# Designing a minibinder against a cupin domain

The site considered here asks a binder to satisfy several kinds of chemistry at once. Its loops present backbone groups and histidines that can form hydrogen bonds, an arginine offers a positive charge, and prolines and a helical segment supply nonpolar surface. The target is a cupin type-2 domain-containing protein from unclassified candidate division NC10, possibly a single domain of it, and the binder is a 68-residue miniprotein. Structures and outcomes are computed, not measured, with each mutation judged by how a structure predictor scores the interface.

Target sequence: MIVHISEVEGYEAPGELTRVLRFLVDAERTNMRKLTAVMLELEPGQKTHVASHPAEEIYIILEGHPLVRVGDEERTVGPETVLAIASNEPHQISAPEDKVRCFTVASDPPLVVEARRSWKRVK

Starting design: STRELLRELEELYRRDPDELFDLFRDYMRAVYGDEDDDEIDEDERKAAVISFLTFNYGIDVEDIPFLR

Co-folded model of the target and the binder:
């Protein structure tokens, strides 16, 4: 599968933890079972929760200057920054001033977001 | 409320951990798969519950210390 990110529909979570996720590569769209790829988009003022999950993740910041937390390390970073997130390591991404776009890759076991079916679709 | 939900989940965990994990059995199958019918250990079950609560309820992992 070869796809431009703009061709992949986003899912916007309602409420205080509003963010947009684009599920670029997952088991529903491909035969890939060991890796998932997601685009995370945050408007100014938005942030994720402090998450923890079995899957390891790599984040690459594509746009913006997020405040990032990985384990006990917390920093404001810019584009071309890489985050390495170990299994069950707490992490959070915040967009305090500008729009943030992050490309993420997660290992198995898969990240399951059951609530996305009720989220608003965005182009 | 989230605080009340977490108190109820902690009380359930203290009383009967297997009953708590049973509430999340469908989610654990989605994460670990049916084919992995090796017994998932308690730490793995805790991690899956934390993953569900953080991703689907937007709860910060620091608010779930009884599963860490």
């Amino acid at each position: 599968m070869i796809v431009h990110i703009s061709e992949v529909e986003g899912y916007e979570a309602p409420g205080e933890l509003t963010r947009v996720l684009r599920f670029l590569v997952d088991a529903e769209r491909t035969n890939m079972r060991k890796l998932t790829a997601v685009m995370l988009e945050l408007e100014p003022g938005q942030k994720t929760h402090v998450a923890s999950h079995p899957a390891e993740e790599i984040y690459i910041i594509l746009e913006g200057h997020p405040l990032v937390r990985v384990g006990d390390e917390e920093r404001t970073v810019g584009p071309e920054t890489v985050l390495a997130i170990a299994s069950n390591e707490p992490h959070q991404i915040s967009a305090p001033e500008d729009k943030v776009r992050c490309f993420t890759v997660a290992s198995d076991p898969p990240l399951v977001v059951e609530a996305r079916r009720s989220w608003k679709r965005v182009k | 409320s989230t605080r009340e939900l977490l108190r109820e989940l902690e009380e359930l965990y203290r009383r009967d951990p297997d009953e708590l994990f049973d509430l999340f059995r469908d989610y654990m199958r989605a994460v670990y798969g049916d084919e992995d019918d090796d017994e998932i250990d308690e730490d793995e079950r805790k991690a899956a519950v934390i993953s569900f609560l953080t991703f689907n309820y937007g709860i910060d992992v620091e608010d779930i210390p009884f599963l860490r």

In the starting model, the binder's second helix lies against target Pro109, Val112 and Glu114. Its third helix and the following loop run along target residues 49 to 53, and binder Glu62 pairs with target Arg69. Each variant is built on, and compared with, the best design so far. Residues belong to the binder unless identified as the target's.

## Tyr27→Phe, Phe55→Ile and Val61→Ser

This variant is a poorer predicted binder than the starting design and has no reliable bound structure. It removes the Tyr27 hydroxyl that hydrogen-bonds to the backbone of target Val112, and the Phe55 ring that rests on target His49, His53 and Leu111. It also puts a polar group where Val61 meets target Val50, Ser52 and Pro90. Any of these could be responsible.

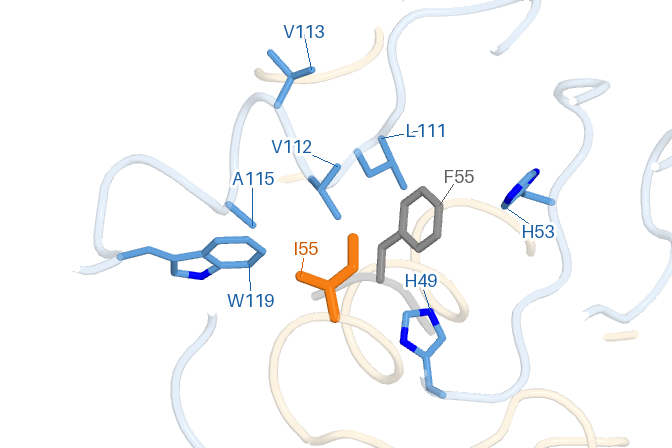
Phe55→Ile near target His49, His53 and Leu111, with the old side chain gray, the new one orange and target residues blue. Dashes in these pictures mark polar contacts in a single prediction; the text counts only contacts that most of the models share.

## Thr54→Ala and Asp60→Ala

The double alanine variant comes out behind in the prediction. Thr54 normally lies against target His49 and Ala51, and Asp60 hydrogen-bonds to the backbone of target Val50. The model cannot place the variant with confidence, possibly because two methyl groups supply too little packing and no side-chain hydrogen bond.

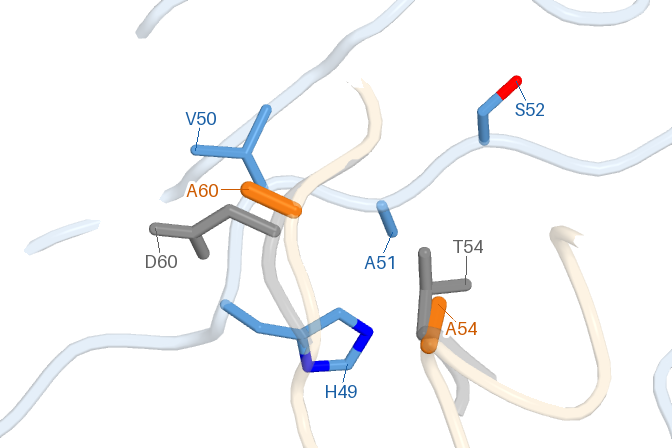
Thr54→Ala and Asp60→Ala, laid onto the earlier design's pose beside target His49, Val50 and Ala51.

## Val31→Trp and Glu62→Gly

With these mutations the design is predicted to bind more weakly, and its placement is uncertain. A large indole may not fit where Val31, in the second helix, meets target Pro109. Glycine also gives up the loop's salt bridge to target Arg69 and its side-chain contact with target Val50.

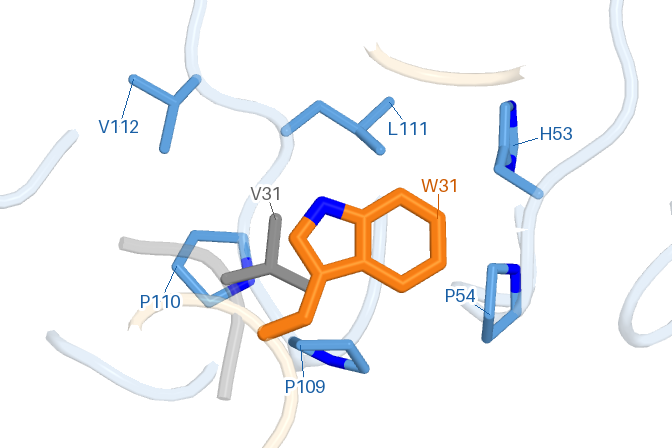
Val31→Trp near target Pro109, Pro110 and Leu111.

## Ala30→Leu and Asp37→Pro

The score is essentially unchanged, and the starting design is retained. Leu30 keeps alanine's contact with target Val112 and also reaches target Glu114, while loop position 37 makes no persistent contact in either form. Ala47 gains packing on target Pro54, but Tyr27 loses its hydrogen bond, so gains and losses may cancel.

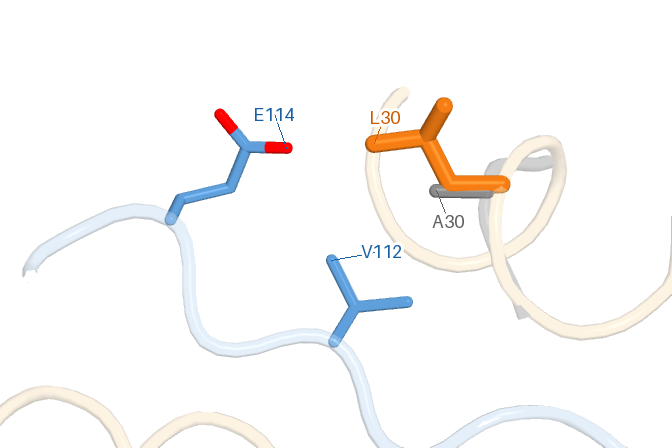
Ala30→Leu beside target Val112 and Glu114.

## Thr54→Ala and Val61→Thr

This pair is inferior by the score and yields no dependable complex. Alanine again trims the side chain facing target His49 and Ala51. Threonine preserves the shape of Val61 but introduces a hydroxyl near target Val50 and Pro90, where a nonpolar group is plausibly more suitable.

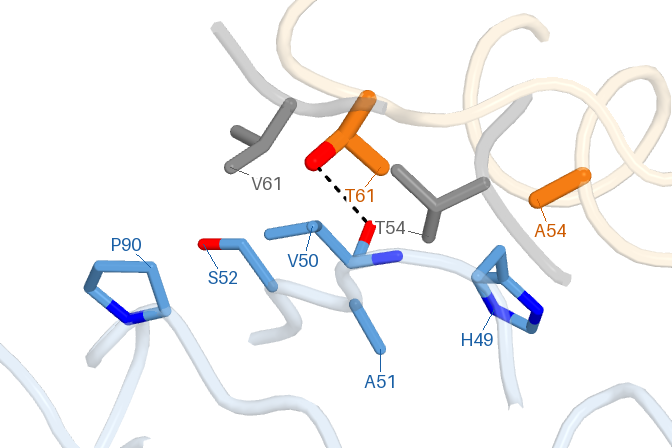
Val61→Thr and Thr54→Ala near target His49, Val50, Ala51, Ser52 and Pro90.

## Phe55→Asp and Glu62→Asp

The variant is a better predicted binder and becomes the best design so far. Asp55, in the third helix, only grazes target His49, His53, Leu111 and their neighbors, so the former aromatic packing is evidently dispensable. Asp62 keeps the salt bridge to target Arg69 but no longer rests on target Val50. Tyr27 loses its hydrogen bond, while Thr54 gains one to the backbone of target Ser52. Smaller side chains may let the helix settle against the target loop, although the two contributions cannot be separated.

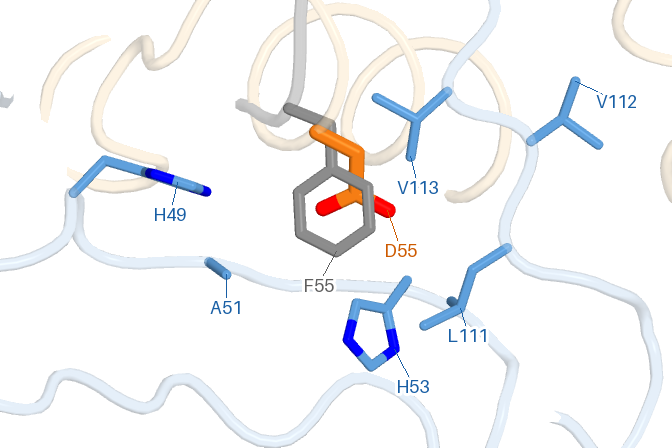
Phe55→Asp near target His49, His53 and Leu111.

## Asp60→Phe and Asp62→Leu

Predicted binding is much weaker than for the new best design, and no convincing arrangement emerges. Both loop carboxylates become hydrocarbon, which can neither hydrogen-bond to the backbone of target Val50 nor pair with target Arg69. This edge of the site appears to need polar partners.

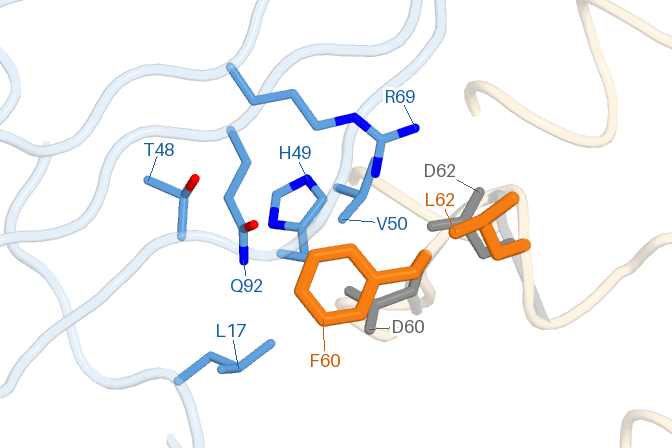
Asp60→Phe and Asp62→Leu, laid onto the earlier design's pose near target Val50 and Arg69.

## Ala30→Leu, Arg45→Lys and Asn56→Ile

This combination falls behind in the prediction. At the end of the third helix, Asn56 hydrogen-bonds to the backbones of target Val112, Glu114 and Ala115, and isoleucine exchanges these bonds for packing on target Leu111. Tyr27 shifts from target Val112 to Leu111, which Asp55 also contacts but Leu30 only brushes. Val31 leaves target Pro109, and position 45 remains out of steady contact. The new packing seems insufficient to repay the losses.

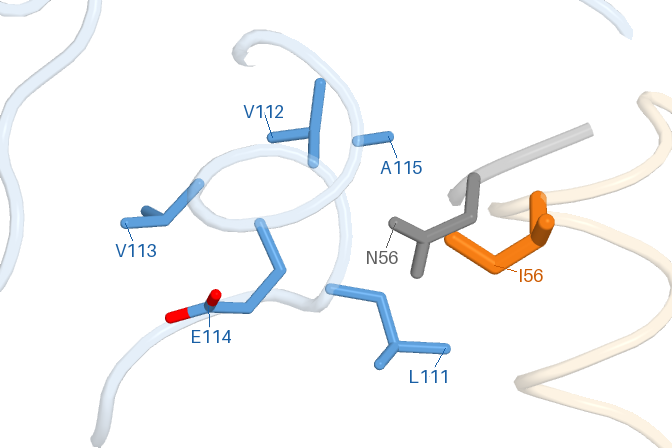
Asn56→Ile beside target Leu111, Val112, Glu114 and Ala115.

## Tyr27→Val and Val61→Tyr

The result is a poorer predicted binder. Tyr61 preserves valine's main-chain hydrogen bond with target Val50 and its packing partners, whereas the short Val27 no longer holds target Val112. Val31 also loses target Pro109, and Asn56 loses its interactions with target Val112 and Val113. The losses cluster near position 27, which makes that truncation the likelier cause.

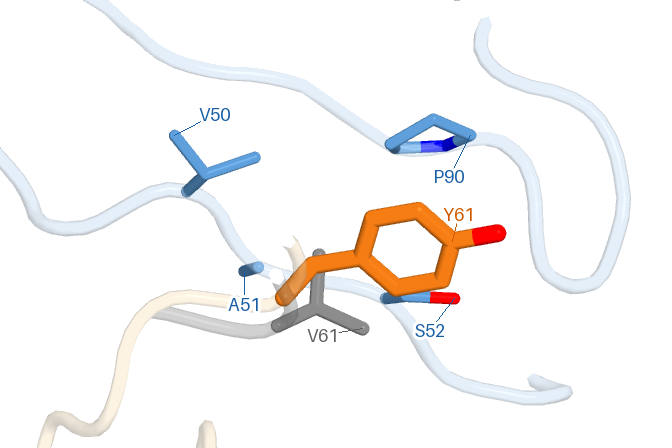
Val61→Tyr beside target Val50, Ser52 and Pro90.

## Ala30→Leu, Phe52→Ala and Asn56→Ile

This variant is predicted to bind far more tightly, and all three mutations are carried forward. Ile56 trades asparagine's hydrogen bonds for packing on target Leu111 and Ala115, and Leu30 moves from alanine's partner, target Val112, to target Leu111 and Glu114. Tyr27 and Val31 leave target Val112 and Pro109, respectively, to converge on target Leu111, with Val31 also reaching target Pro54. A hydrophobic cluster thus surrounds one target leucine.

Leu30 and Ile56 fared worse when accompanied by Lys45 and Phe52. Since Phe52 makes no steady target contact and Ala52 only skims target Leu111, removing the ring may help indirectly by making room for the cluster. The comparison does not isolate that effect, because position 45 also differs.

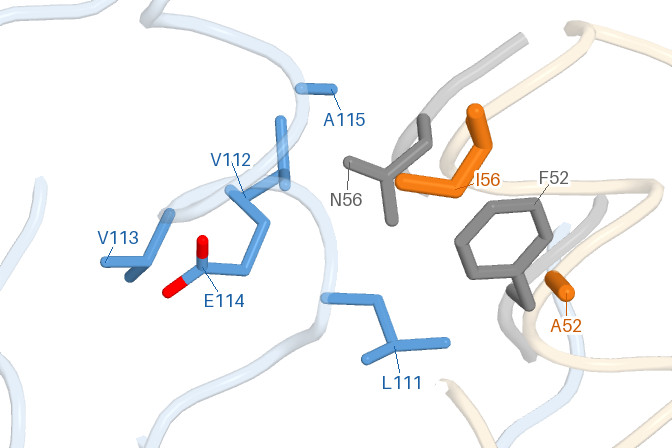
Asn56→Ile and Phe52→Ala near target Leu111 and Ala115.

## Thr54→Val and Asp60→Gln

These mutations are markedly inferior by the score, leaving the binder without a well-defined position. Valine matches threonine's shape but lacks the hydroxyl that bonds to the backbone of target Ser52. Glutamine is longer than aspartate and neutral, and may miss the backbone of target Val50. Hydrogen bonding to this loop probably requires precise geometry.

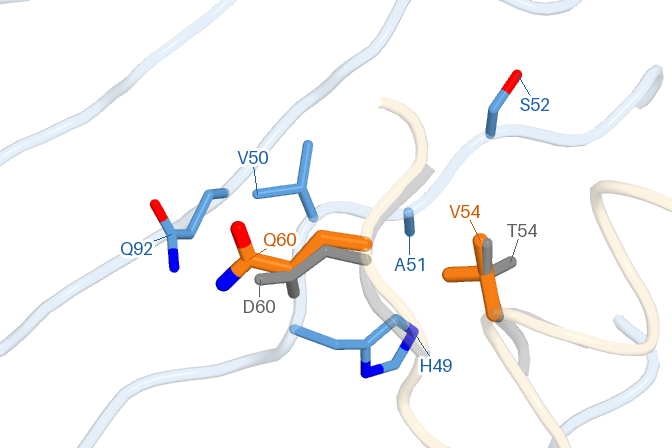
Thr54→Val and Asp60→Gln, laid onto the earlier design's pose beside target Val50, Ala51 and Ser52.

## Ile56→Leu and Asp62→Ser

The variant comes out far behind in the prediction, with no trustworthy bound model. Leucine branches farther from the backbone than isoleucine and may fit target Leu111 and Ala115 less well. Serine cannot form the salt bridge with target Arg69, however, so the shape change need not be the cause.

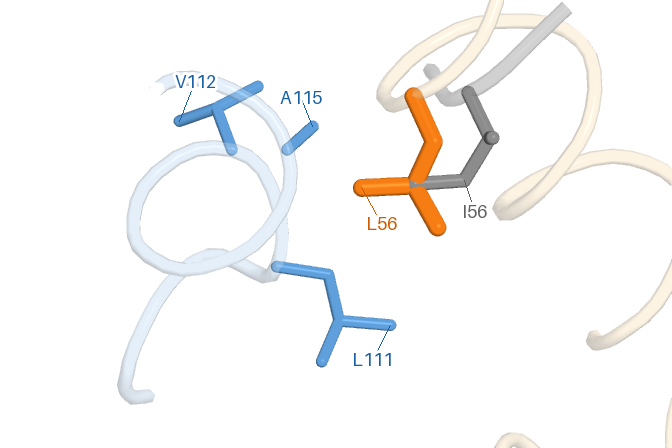
Ile56→Leu near target Leu111 and Ala115.

## Val31→Ala and Ile56→Val

Shortening these two side chains gives a much poorer predicted binder. Val31 had contacted target Pro54 and Leu111, and Ile56 target Leu111 and Ala115, but their replacements make only marginal contact with that leucine. Asp55, which in the best design so far hydrogen-bonds to target His49 and packs against target Leu111, loses both interactions. The cluster appears to depend on side chains large enough to fill it.

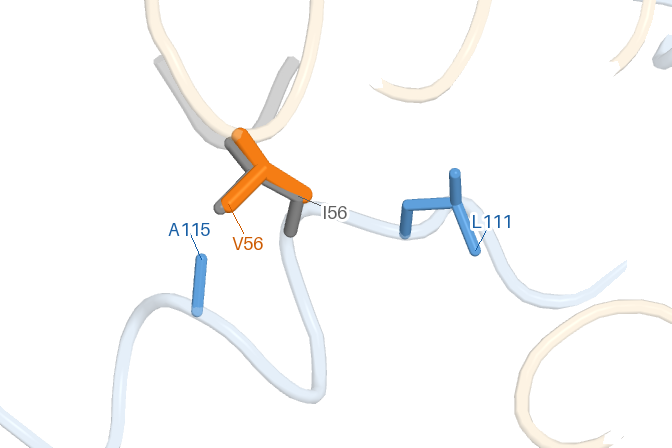
Ile56→Val beside target Leu111 and Ala115.

## Ile50→Asn, Thr54→Leu and Asp62→Tyr

This design is expected to bind far more weakly and cannot be positioned reliably. Ile50 has only a light contact with target Ser52, though it may also support the binder's fold. The clearer chemical losses are the Thr54 hydroxyl, which bonds to the backbone of target Ser52, and the Asp62 charge facing target Arg69.

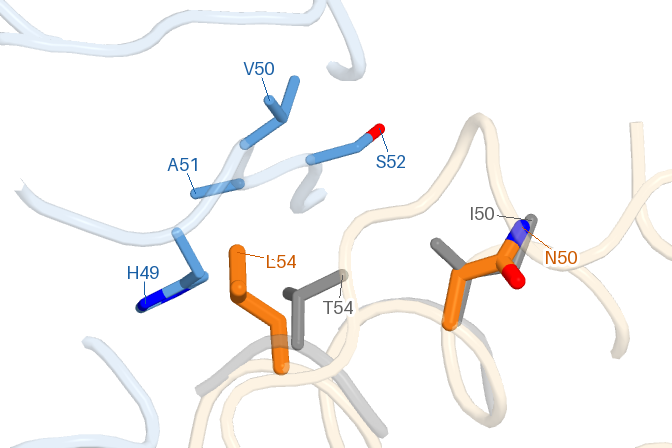
Thr54→Leu and Ile50→Asn, laid onto the earlier design's pose near target His49, Ala51 and Ser52.

## Ile56→Arg and Arg68→Tyr

The pair is greatly inferior by the score, and the modelled complex is uncertain. Arginine brings a long, charged side chain to the nonpolar contact with target Leu111 and Ala115. That seems the more probable cause, since the terminal Arg68 merely grazes target Pro90.

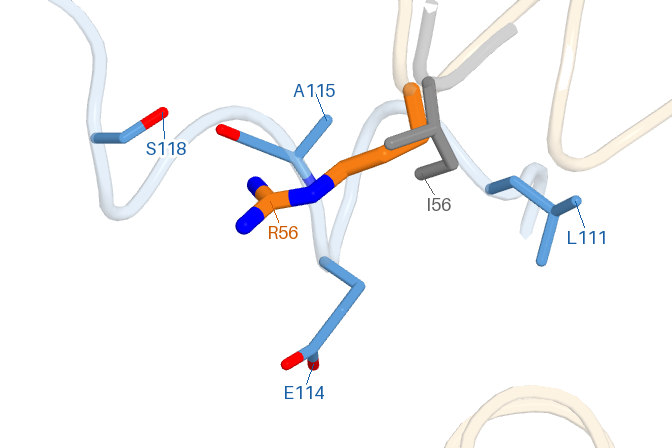
Ile56→Arg near target Leu111, Glu114 and Ala115.

## Gly33→Pro and Asp37→Val

This variant is superior by the score and becomes the best design so far. Both positions lie in the loop between the second and third helices, and neither touches the target persistently before or after mutation, so contacts do not explain the gain. Proline may stiffen the loop, or valine may ease repulsion within its run of acidic residues.

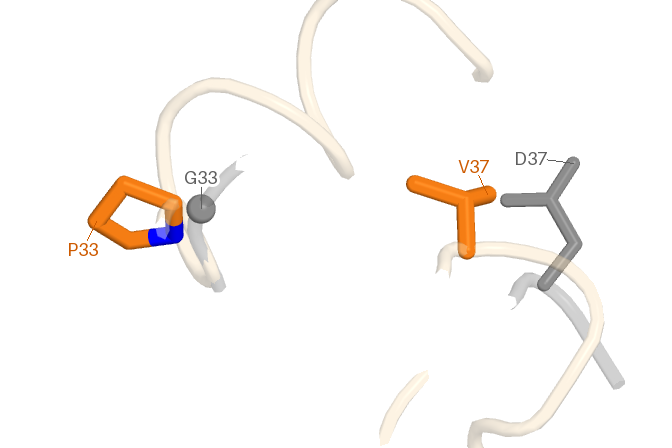
Gly33→Pro and Asp37→Val, with no target residue close enough to be drawn.

## Tyr27→Val, Asp60→Gly and Val61→Met

The triple variant is a far poorer predicted binder. Val27 scarcely reaches target Leu111, and Gly60 loses aspartate's hydrogen bond and packing with target Val50. Asp55 also loses its bond to target His49. Met61 keeps valine's contacts and adds target Ala51, and Thr54 gains packing on target His49, but these additions apparently do not offset the losses.

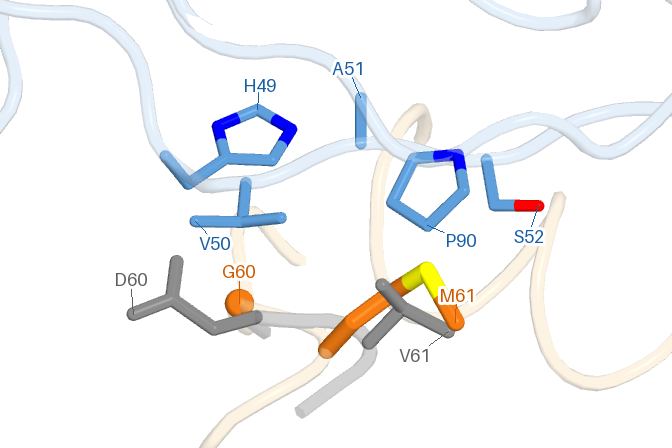
Val61→Met and Asp60→Gly near target His49, Val50, Ala51, Ser52 and Pro90.

## Ser51→Gly and Arg68→Lys

These mutations put the design far behind in the prediction. Gly51 replaces serine's packing on target His53 with a main-chain hydrogen bond to target Ser52, and Lys68 loses arginine's faint contact with target Pro90. Such modest changes do not readily explain so large a drop, though glycine may destabilize the third helix.

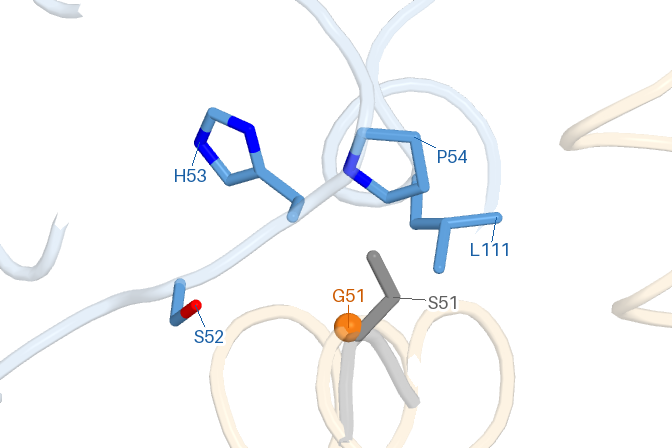
Ser51→Gly beside target Ser52, His53 and Pro54.

## The final design

The best design overall carries Ala30→Leu, Gly33→Pro, Asp37→Val, Phe52→Ala, Phe55→Asp, Asn56→Ile and Glu62→Asp. It is predicted to bind far more tightly than the starting design, and its interface is modelled with confidence.

Final design: STRELLRELEELYRRDPDELFDLFRDYMRLVYPDEDVDEIDEDERKAAVISALTDIYGIDVDDIPFLR

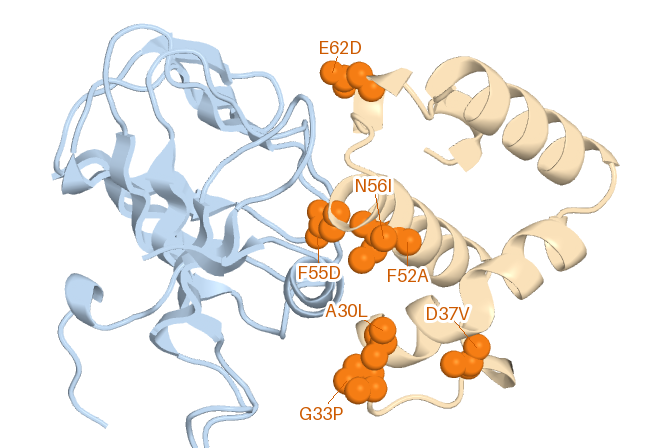
The final complex, with the target pale blue, the binder pale orange and side chains that differ from the start shown as orange spheres.

## What this target wants from a binder

The predictions favor a well-filled hydrophobic cluster around target Leu111, built from Tyr27, Leu30, Val31 and Ile56, with a small residue at position 52. Val31, Tyr32 and Ala47 cover target Pro54. Shortening the cluster's side chains, or placing a charge at position 56, accompanies weaker predicted binding.

Along target residues 49 to 53, the predictions favor short polar side chains: Ser51 against target His53, Thr54 bonded to the backbone of target Ser52, Asp55 bonded to target His49 and Asp60 bonded to the backbone of target Val50. Val61 adds a main-chain hydrogen bond and nonpolar packing, and Asp62 supplies the negative charge for target Arg69. Away from the interface, the pairing of Pro33 and Val37 is also favored.

Every variant that replaces Thr54 or Asp60, or removes the charge at position 62, is a poorer predicted binder, so these changes are best avoided, as is glycine at position 51. Because the mutations are always tested in combination, the evidence supports these overall patterns more firmly than any single substitution.